Q: The target is Pilus assembly protein PilZ, from Gammaproteobacteria, and the binder is a nanobody.
Target sequence: MVDNDRRVHSRTALSAKVKVVHEQFGEFVFSTRDISDGGVFIVLNDEPFAPQLGDKVTVQVQGLPVPAPTLDMVVVRQTNDGFGLQFDQNDE
Starting binder sequence: QVQLQESGGGLVQAGGSLRLSCAASGSSISNYDVGWYRQAPGKLRELVAAILTDGTTLYADSVKGRFTISRDNAKNTVYLQMNSLKAEDTAVYYCNAFLITKRILGLYWGQGTQVTVSS

Modelled complex:
């Protein structure tokens, strides 16, 4: 079997779960694929969650020793696998 | 932004001791809250101990009095001293560092180190 991406499967591919709240669709807990200082990618399976690009959500990382703050984020990307979220940028 | 490397796991007899290390590189460990988690086969991952940036320590009830978390900023390393080990402590132990603010989402895991306690 030929592996086309030898760096994809680092030794530990641990993901965090995040609680996502959308005004229309409600509250969900998703697994994540990528977390960075600017954004997060949530993995969609069969959840009834179909936001449009630009929709606002709140996000809270789960499973930490103390409760994480609730983050204001925006849907910026959609793929077959889920949605990319990034911090909401305000010019106030 | 920070990379974490666990070490110090192994096979130990019940009642024995191990010290796990979580060595950080790329950034100072003092910027992060740090937790040790463990996952045994067929079980959910659980928090074992944490040390916050302000020095506050937290422990799961199952390990209180037996485990001690500490931080050595000069070595950029967080330790988990595990004494009076029991078979129930057998698991893969993971180090986690996190910094989450309204504008920063930093969450980093090590690859894990196996601890096996024989009876």
């Amino acid at each position: 079997m030929v592996d086309n991406d030898r760096r994809v499967h680092s030794r530990t591919a641990l993901s965090a779960k995040v609680k996502v709240v959308h005004e229309q669709f409600g509250e969900f807990v998703f697994s994540t694929r990528d977390i960075s200082d600017g954004g997060v990618f949530i993995v969609l399976n069969d959840e009834p969650f179909a936001p449009q690009l630009g929709d606002k959500v709140t996000v809270q990382v789960q499973g930490l020793p103390v409760p994480a703050p609730t983050l204001d984020m925006v849907v910026v990307r959609q793929t077959n696998d889920g949605f990319g979220l990034q911090f909401d940028q305000n010019d106030e | 932004q920070v990379q974490l490397q666990e070490s110090g796991g192994g096979l130990v007899q019940a009642g024995g001791s191990l010290r796990l290390s979580c060595a950080a590189s790329g950034s100072s460990i003092s910027n992060y809250d740090v937790g040790w988690y463990r996952q045994a086969p067929g079980k959910l991952r659980e928090l074992v101990a944490a040390i916050l940036t302000d020095g506050t320590t937290l422990y799961a009830d199952s390990v209180k009095g037996r485990f001690t978390i500490s931080r050595d900023n000069a070595k950029n390393t967080v330790y988990l001293q595990m004494n009076s080990l029991k078979a129930e402590d057998t698991a893969v132990y993971y180090c986690n560092a996190f910094l989450i603010t309204k504008r920063i989402l930093g969450l980093y895991w090590g690859q894990g180190t196996q601890v096996t306690v024989s009876s």
Every structure and every outcome discussed here comes out of a computer model; none has been measured at the bench. Round one makes three substitutions, L52->I/L58->Y/R103->G, the first two in CDR2 and the last in CDR3. Would they be a step backward for this binder?

A: Yes, predicted binding worsens by a large margin, and the starting sequence stays the working design. Binder residues are counted straight along the chain. L58 rests against the target's P65, while L52 and R103 make only light contacts, R103 near the target's D37, F87 and Q89. With all three changed, the model no longer settles on a reliable placement. Glycine removes R103's whole charged side chain, which may matter, but the three effects can't be separated.

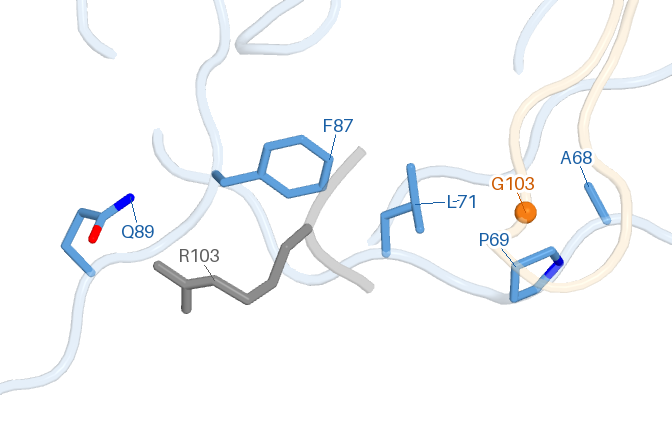
R103->G laid onto the earlier design's pose, with the old side chain in gray, the new one in orange and the target's A68, P69, L71, F87 and Q89 in blue. Throughout, dashed lines are the polar contacts of just the one model drawn; the description keeps to bonds found in a majority of the models.

Q: Identify the impact of A50->W, in CDR2, on the binding strength of this binder.

A: Predicted binding strength decreases sharply, so the working design is unchanged. A50 is a small residue lying against the target's P65. Tryptophan is far larger, and the model loses its confident placement. As this is the only substitution, the loss belongs to it; the likely reason is that there is too little room for so big a side chain.

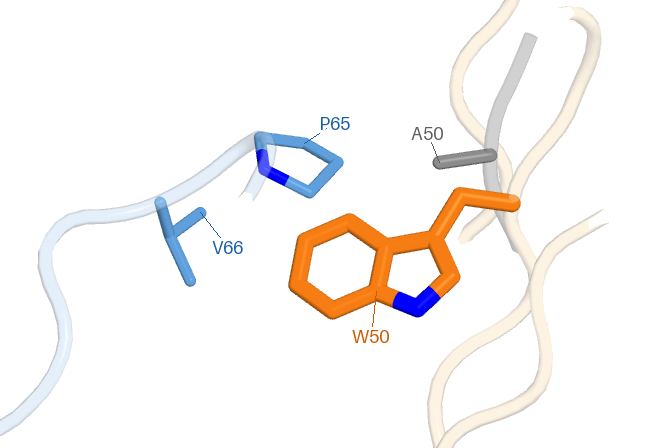
A50->W beside the target's P65 and V66.

Q: For the R103->F/L105->Y variant, both in CDR3, indicate the direction of any change in binding to the target.

A: Downward: binding is predicted to deteriorate badly, and neither substitution is kept. L105 is greasy and sits among the target's I35, L71 and F87; R103 only grazes D37, F87 and Q89. No dependable pose survives the pair. Tyrosine brings a larger, partly polar side chain to a nonpolar site, and phenylalanine gives up a positive charge. Either could be at fault.

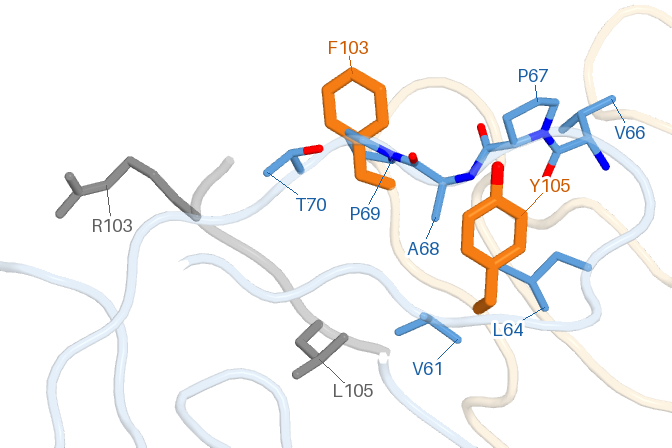
R103->F and L105->Y laid onto the earlier design's pose, near the target's V61, L64, V66, P67, A68, P69 and T70.

Q: Would F98->L/L107->M, again in CDR3, be a step backward?

A: Yes, a long one by the model's reckoning, and the working design stands. F98 covers the target's L64 and P65, and L107 touches its I35. Both replacements are still hydrophobic, yet the binder's predicted position becomes unreliable. Losing the flat aromatic ring at 98 is a plausible cause, though the change at 107 came with it.

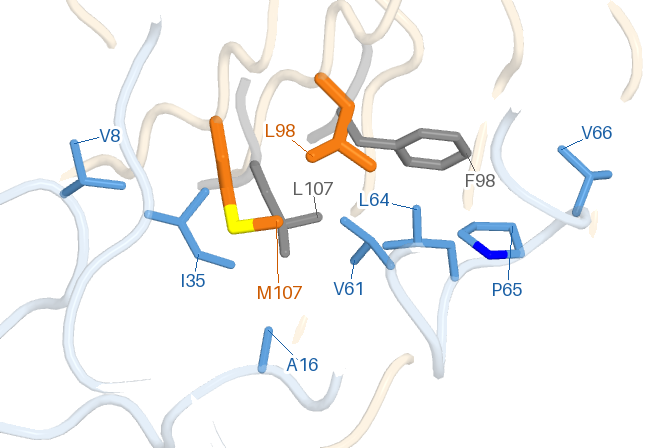
F98->L and L107->M, with the target's V8, A16, I35, V61, L64, P65 and V66.

Q: Identify the impact of F98->I/T101->M, two CDR3 substitutions, on binding strength.

A: Binding strength is predicted to fall steeply, so both are dropped. Before the change, F98 lies on the target's L64 and P65, while T101 brushes L71 and F87. Afterwards there is no trustworthy pose to read. Isoleucine is greasy but has no ring, which may leave L64 and P65 less well covered; the methionine could equally have contributed.

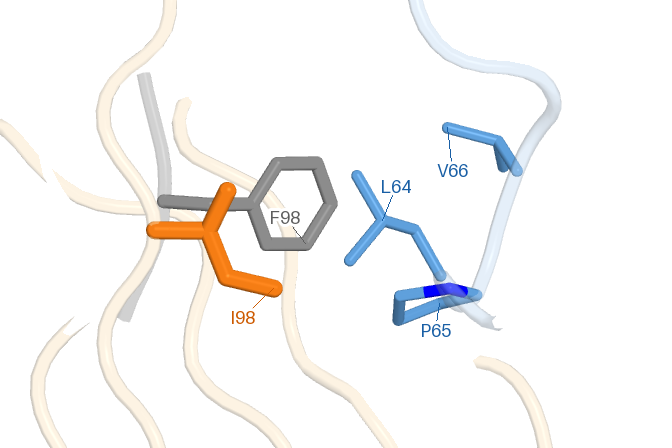
F98->I beside the target's L64, P65 and V66.

Q: For the A50->S/I104->L/L105->N variant, one substitution in CDR2 and two in CDR3, indicate the direction of any change in binding.

A: Downward, and far down, in the computed ranking; the working design holds. A50 contacts the target's P65, I104 lightly meets F87, and L105 fills in against I35, L71 and F87. The model can't place the triple variant with confidence. The most suspect member is asparagine, a polar side chain put where L105 met only hydrophobic ones, but that remains an inference.

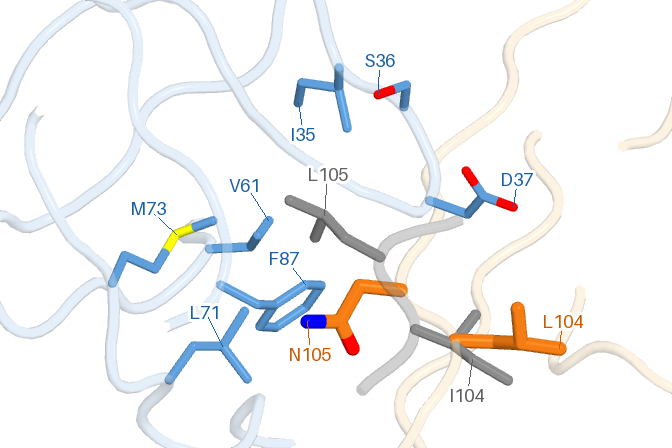
I104->L and L105->N laid onto the earlier design's pose, near the target's I35, S36, D37, V61, L71, M73 and F87.

Q: Would F98->M/I100->V/L105->W, all in CDR3, be a step backward?

A: Yes, predicted binding is much worse, and nothing is carried forward. These three residues hold much of the loop's greasy contact: F98 with the target's L64 and P65, I100 with V61, P69 and L71, and L105 with I35, L71 and F87. Once all are altered, the pose dissolves. Every replacement is hydrophobic, so greasiness alone doesn't seem to be enough; size and shape probably count too.

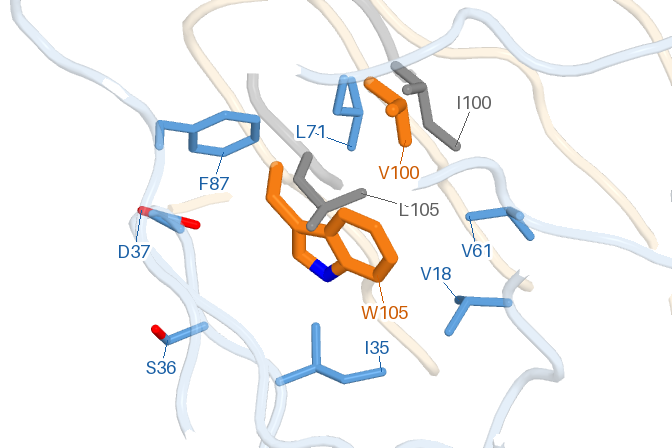
I100->V and L105->W, with the target's V18, I35, S36, D37, V61, L71 and F87.

Q: Identify the impact of L52->E/L105->M/L107->F on binding strength. The first is in CDR2, the others in CDR3.

A: A large predicted decrease, leaving the working design as it was. L52 lightly touches the target's V66, L105 packs against I35, L71 and F87, and L107 meets I35. The modelled complex falls apart as a confident prediction. Glutamate places a negative charge near a hydrophobic valine, a poor match on general grounds, but two other contact residues changed as well.

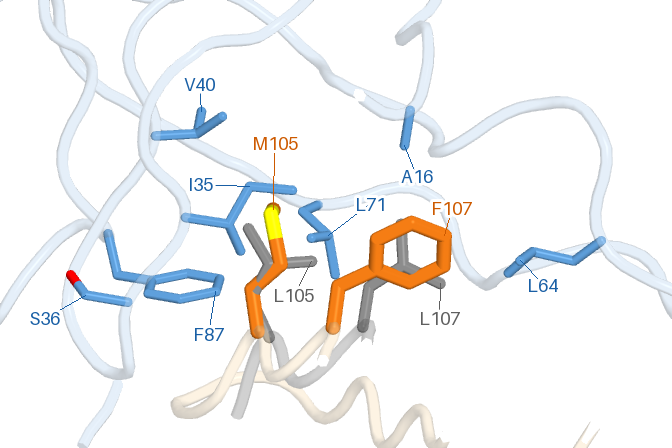
L105->M and L107->F, with the target's A16, I35, S36, V40, L64, L71 and F87.

Q: For the T101->L/L107->F variant, both in CDR3, indicate the direction of any change in binding.

A: Downward again, by a wide margin in the predictions, so the working design remains. T101 skims the target's L71 and F87, and L107 leans on I35. Neither contact can be traced in the variant, because its placement is not credible. Phenylalanine is bulkier than leucine, and leucine lacks threonine's hydroxyl; the contacts don't say which change does the harm.

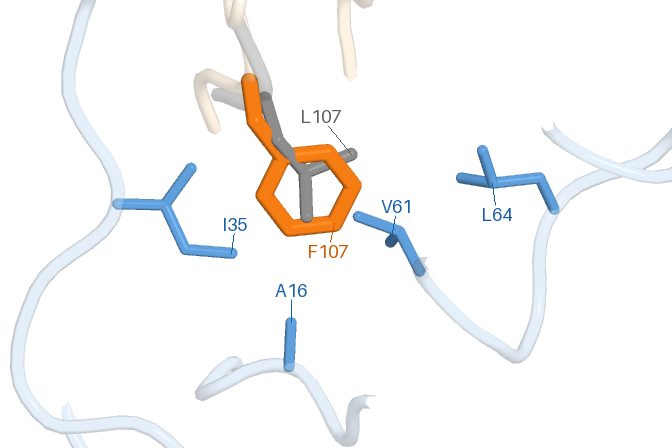
L107->F near the target's A16, I35, V61 and L64.

Q: Would F98->W, alone in CDR3, be a step backward?

A: No, more like standing still: predicted binding is about the same, and the substitution isn't adopted. F98 covers the target's L64 and P65, and W98 covers the same two residues. Both side chains are broad, mostly nonpolar aromatics, which probably explains why one can stand in for the other.

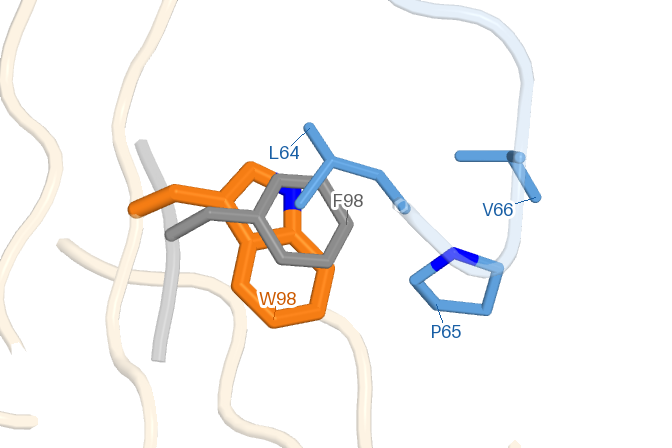
F98->W beside the target's L64, P65 and V66.

Q: Identify the impact of N96->L/I104->Y, at two CDR3 positions, on binding strength.

A: Predicted binding strength increases, and both substitutions enter the working design. The contacts hardly show why: residue 96 lightly touches the target's L64 before and after, and residue 104 does the same with F87. Leucine is a more natural neighbor for L64 than polar asparagine, which may help, but the credit can't be divided between the two.

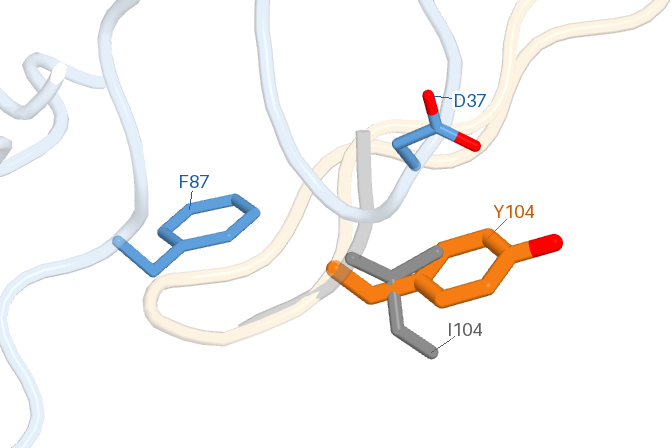
I104->Y near the target's D37 and F87.

Q: For the L107->Y variant, built on that updated design, indicate the direction of any change in binding.

A: Upward: binding is predicted to improve, and Y107 is carried forward. L107 meets only I35 on the target. Y107 keeps that contact and adds A16, V61 and L64, while the binder's L105 now also packs against D37. Since nothing else changed, the gain belongs to this substitution. The larger side chain likely covers more of the surface.

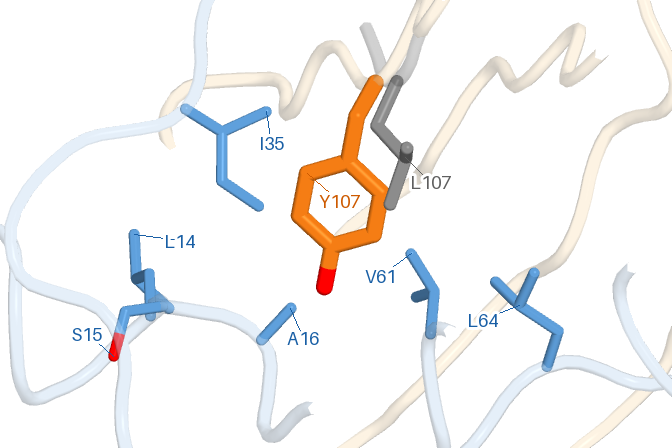
L107->Y among the target's L14, S15, A16, I35, V61 and L64.

Q: Would F98->W/L99->N, neighbors in CDR3, be a step backward from here?

A: No, the model sees no real change, and the working design keeps F98 and L99. W98 holds on to the target's L64 and P65, as F98 does. Residue 99 has no steady contact with the target in either form, which probably makes it tolerant of a polar side chain. The framework residue R45 loses its hydrogen bond to the backbone of the target's S15, apparently at little cost.

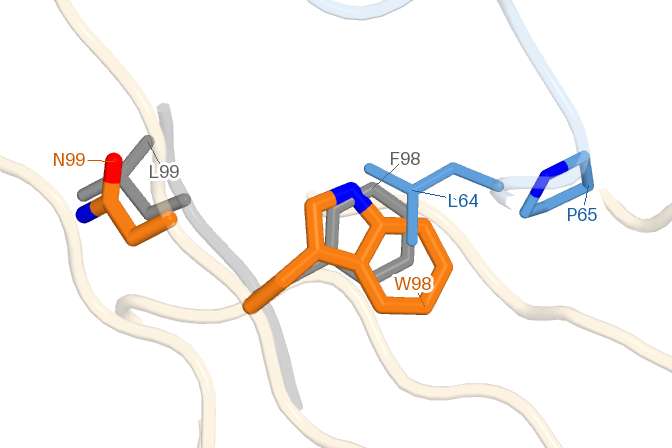
F98->W and L99->N, with the target's L64 and P65.

Q: Identify the impact of A50->V/L105->V/Y107->I, one CDR2 and two CDR3 substitutions, on binding strength.

A: A large predicted drop, so all three are set aside. This time the pose can be read. V50 still touches the target's P65, but V105 keeps only I35 and F87, losing L71, D37 and the backbone-to-backbone hydrogen bond with D37. I107 is left with V61 alone, where Y107 also reaches A16, I35 and L64. R45's bond to S15 and L58's packing on P65 go too. Smaller side chains at 105 and 107 plausibly cover less, though their shares can't be told apart.

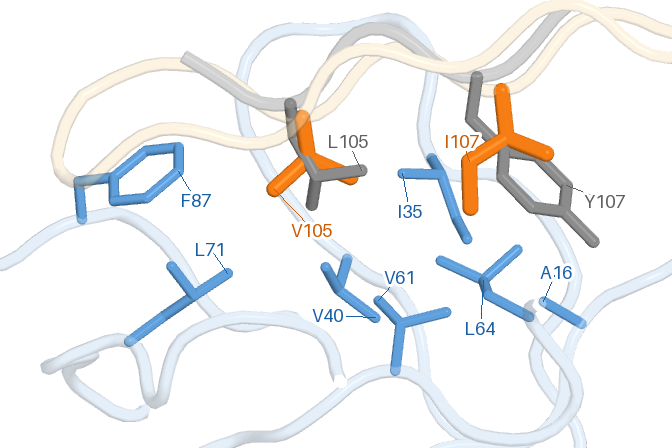
L105->V and Y107->I, with the target's A16, I35, V40, V61, L64, L71 and F87.

Q: For the L58->Y variant, a single CDR2 substitution, indicate the direction of any change in binding.

A: No directional change is predicted, and L58 stays in the working design. L58 packs on the target's P65; Y58 packs on the neighboring V66 instead. One hydrophobic contact is exchanged for another, which fits the level result.

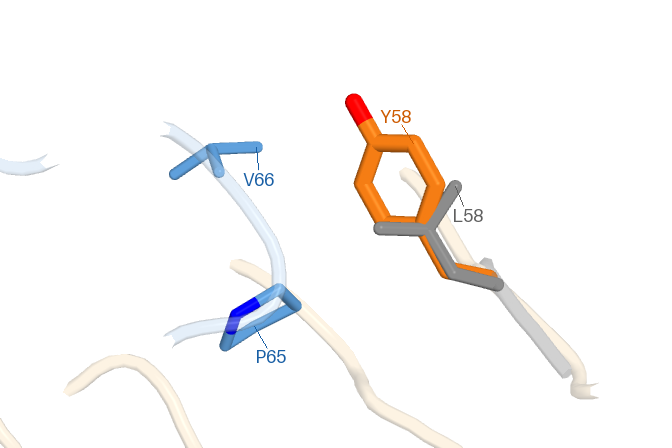
L58->Y beside the target's P65 and V66.

Q: Would T56->R/L58->Y/F98->W, two in CDR2 and one in CDR3, be a step backward?

A: No, a step forward in the predictions, and all three join the working design. Y58 now packs on both P65 and V66 of the target, and W98 covers L64 and P65 as F98 did. Residue 56 has no steady target contact as threonine or arginine. Y58's wider reach may contribute, but L58->Y alone made no difference, and T56->R has not been tested by itself, so the gain belongs to the set.

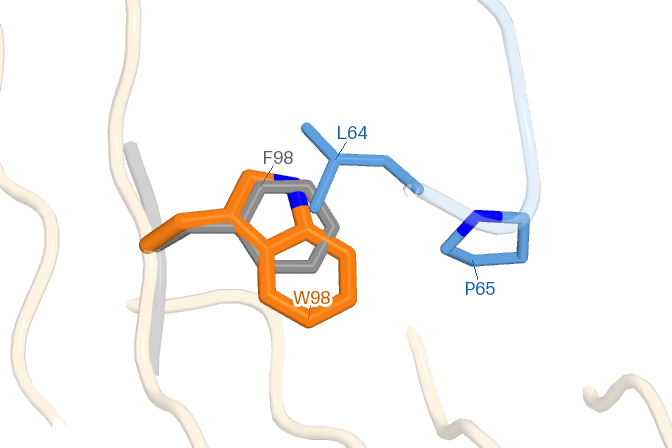
F98->W beside the target's L64 and P65.

Q: Identify the impact of L96->Y, in CDR3, on binding strength.

A: Binding strength is predicted to decrease greatly, so L96 remains. Residue 96 itself still lightly touches the target's L64. The damage shows elsewhere on the binder: K102 loses its hydrogen bond to the backbone of T70, Y104 its packing on D37, and L105 its packing on I35. The bulkier tyrosine may disturb the rest of the loop.

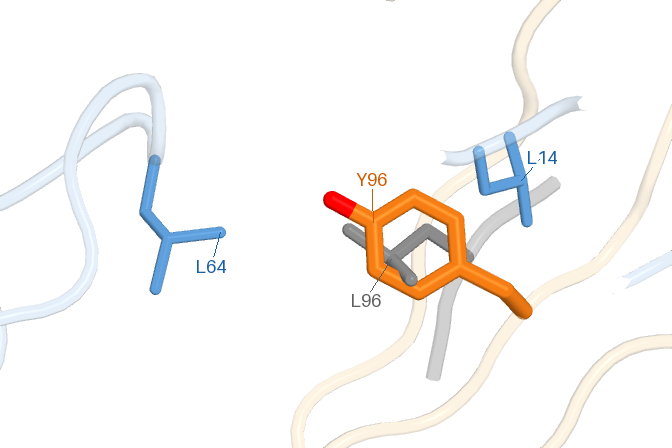
L96->Y near the target's L14 and L64.

Q: Which sequence stands at the end, and what does this target want from a binder?

A: The best design overall is the one from the T56->R/L58->Y/F98->W round, which also carries N96->L, I104->Y and L107->Y. It is predicted to bind far better than the starting sequence, with a confident pose.
Final binder sequence: QVQLQESGGGLVQAGGSLRLSCAASGSSISNYDVGWYRQAPGKLRELVAAILTDGRTYYADSVKGRFTISRDNAKNTVYLQMNSLKAEDTAVYYCLAWLITKRYLGYYWGQGTQVTVSS

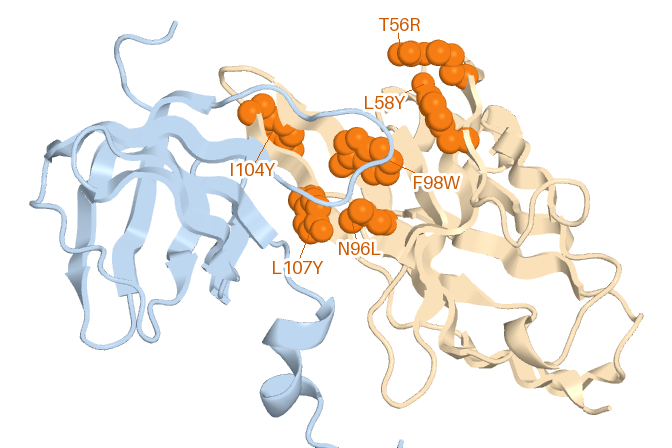
The whole final complex, with the target in pale blue, the binder in pale orange and the side chains that differ from the start as orange spheres.

The target offers a largely greasy surface, and the predictions favor CDR3 side chains that cover it. At 107, tyrosine is the clearest gain, reaching A16, I35 and V61 in the final model; phenylalanine, methionine and isoleucine appeared only in losing combinations. At 98, a broad aromatic suits L64 and P65. Phenylalanine and tryptophan perform alike, while leucine, isoleucine and methionine all fared badly, always in company. Leucine at 105 sits among I35, D37, L71 and F87, and every replacement tried there accompanied a large loss, though never alone. I100, against V61, P69 and L71, also looks worth keeping, on thinner evidence.

In CDR2, position 50 should stay small beside P65: tryptophan alone is enough to lose the pose. Tyrosine at 58 is acceptable and spans P65 and V66 in the final model. At 96, leucine arrived with a gain shared with Y104, whereas tyrosine is clearly disfavored.

Polar side chains appear to earn their place at the edges. In the final model the binder's Y37, R45, K102 and R103 hydrogen-bond to the target's backbone at G63, A13, T70 and E92 respectively, and R103's positive charge suits the acidic E92. The predictions therefore favor keeping these residues, filling the greasy center with well-fitted side chains, and avoiding both oversized groups at tight positions and several simultaneous changes to the core contacts.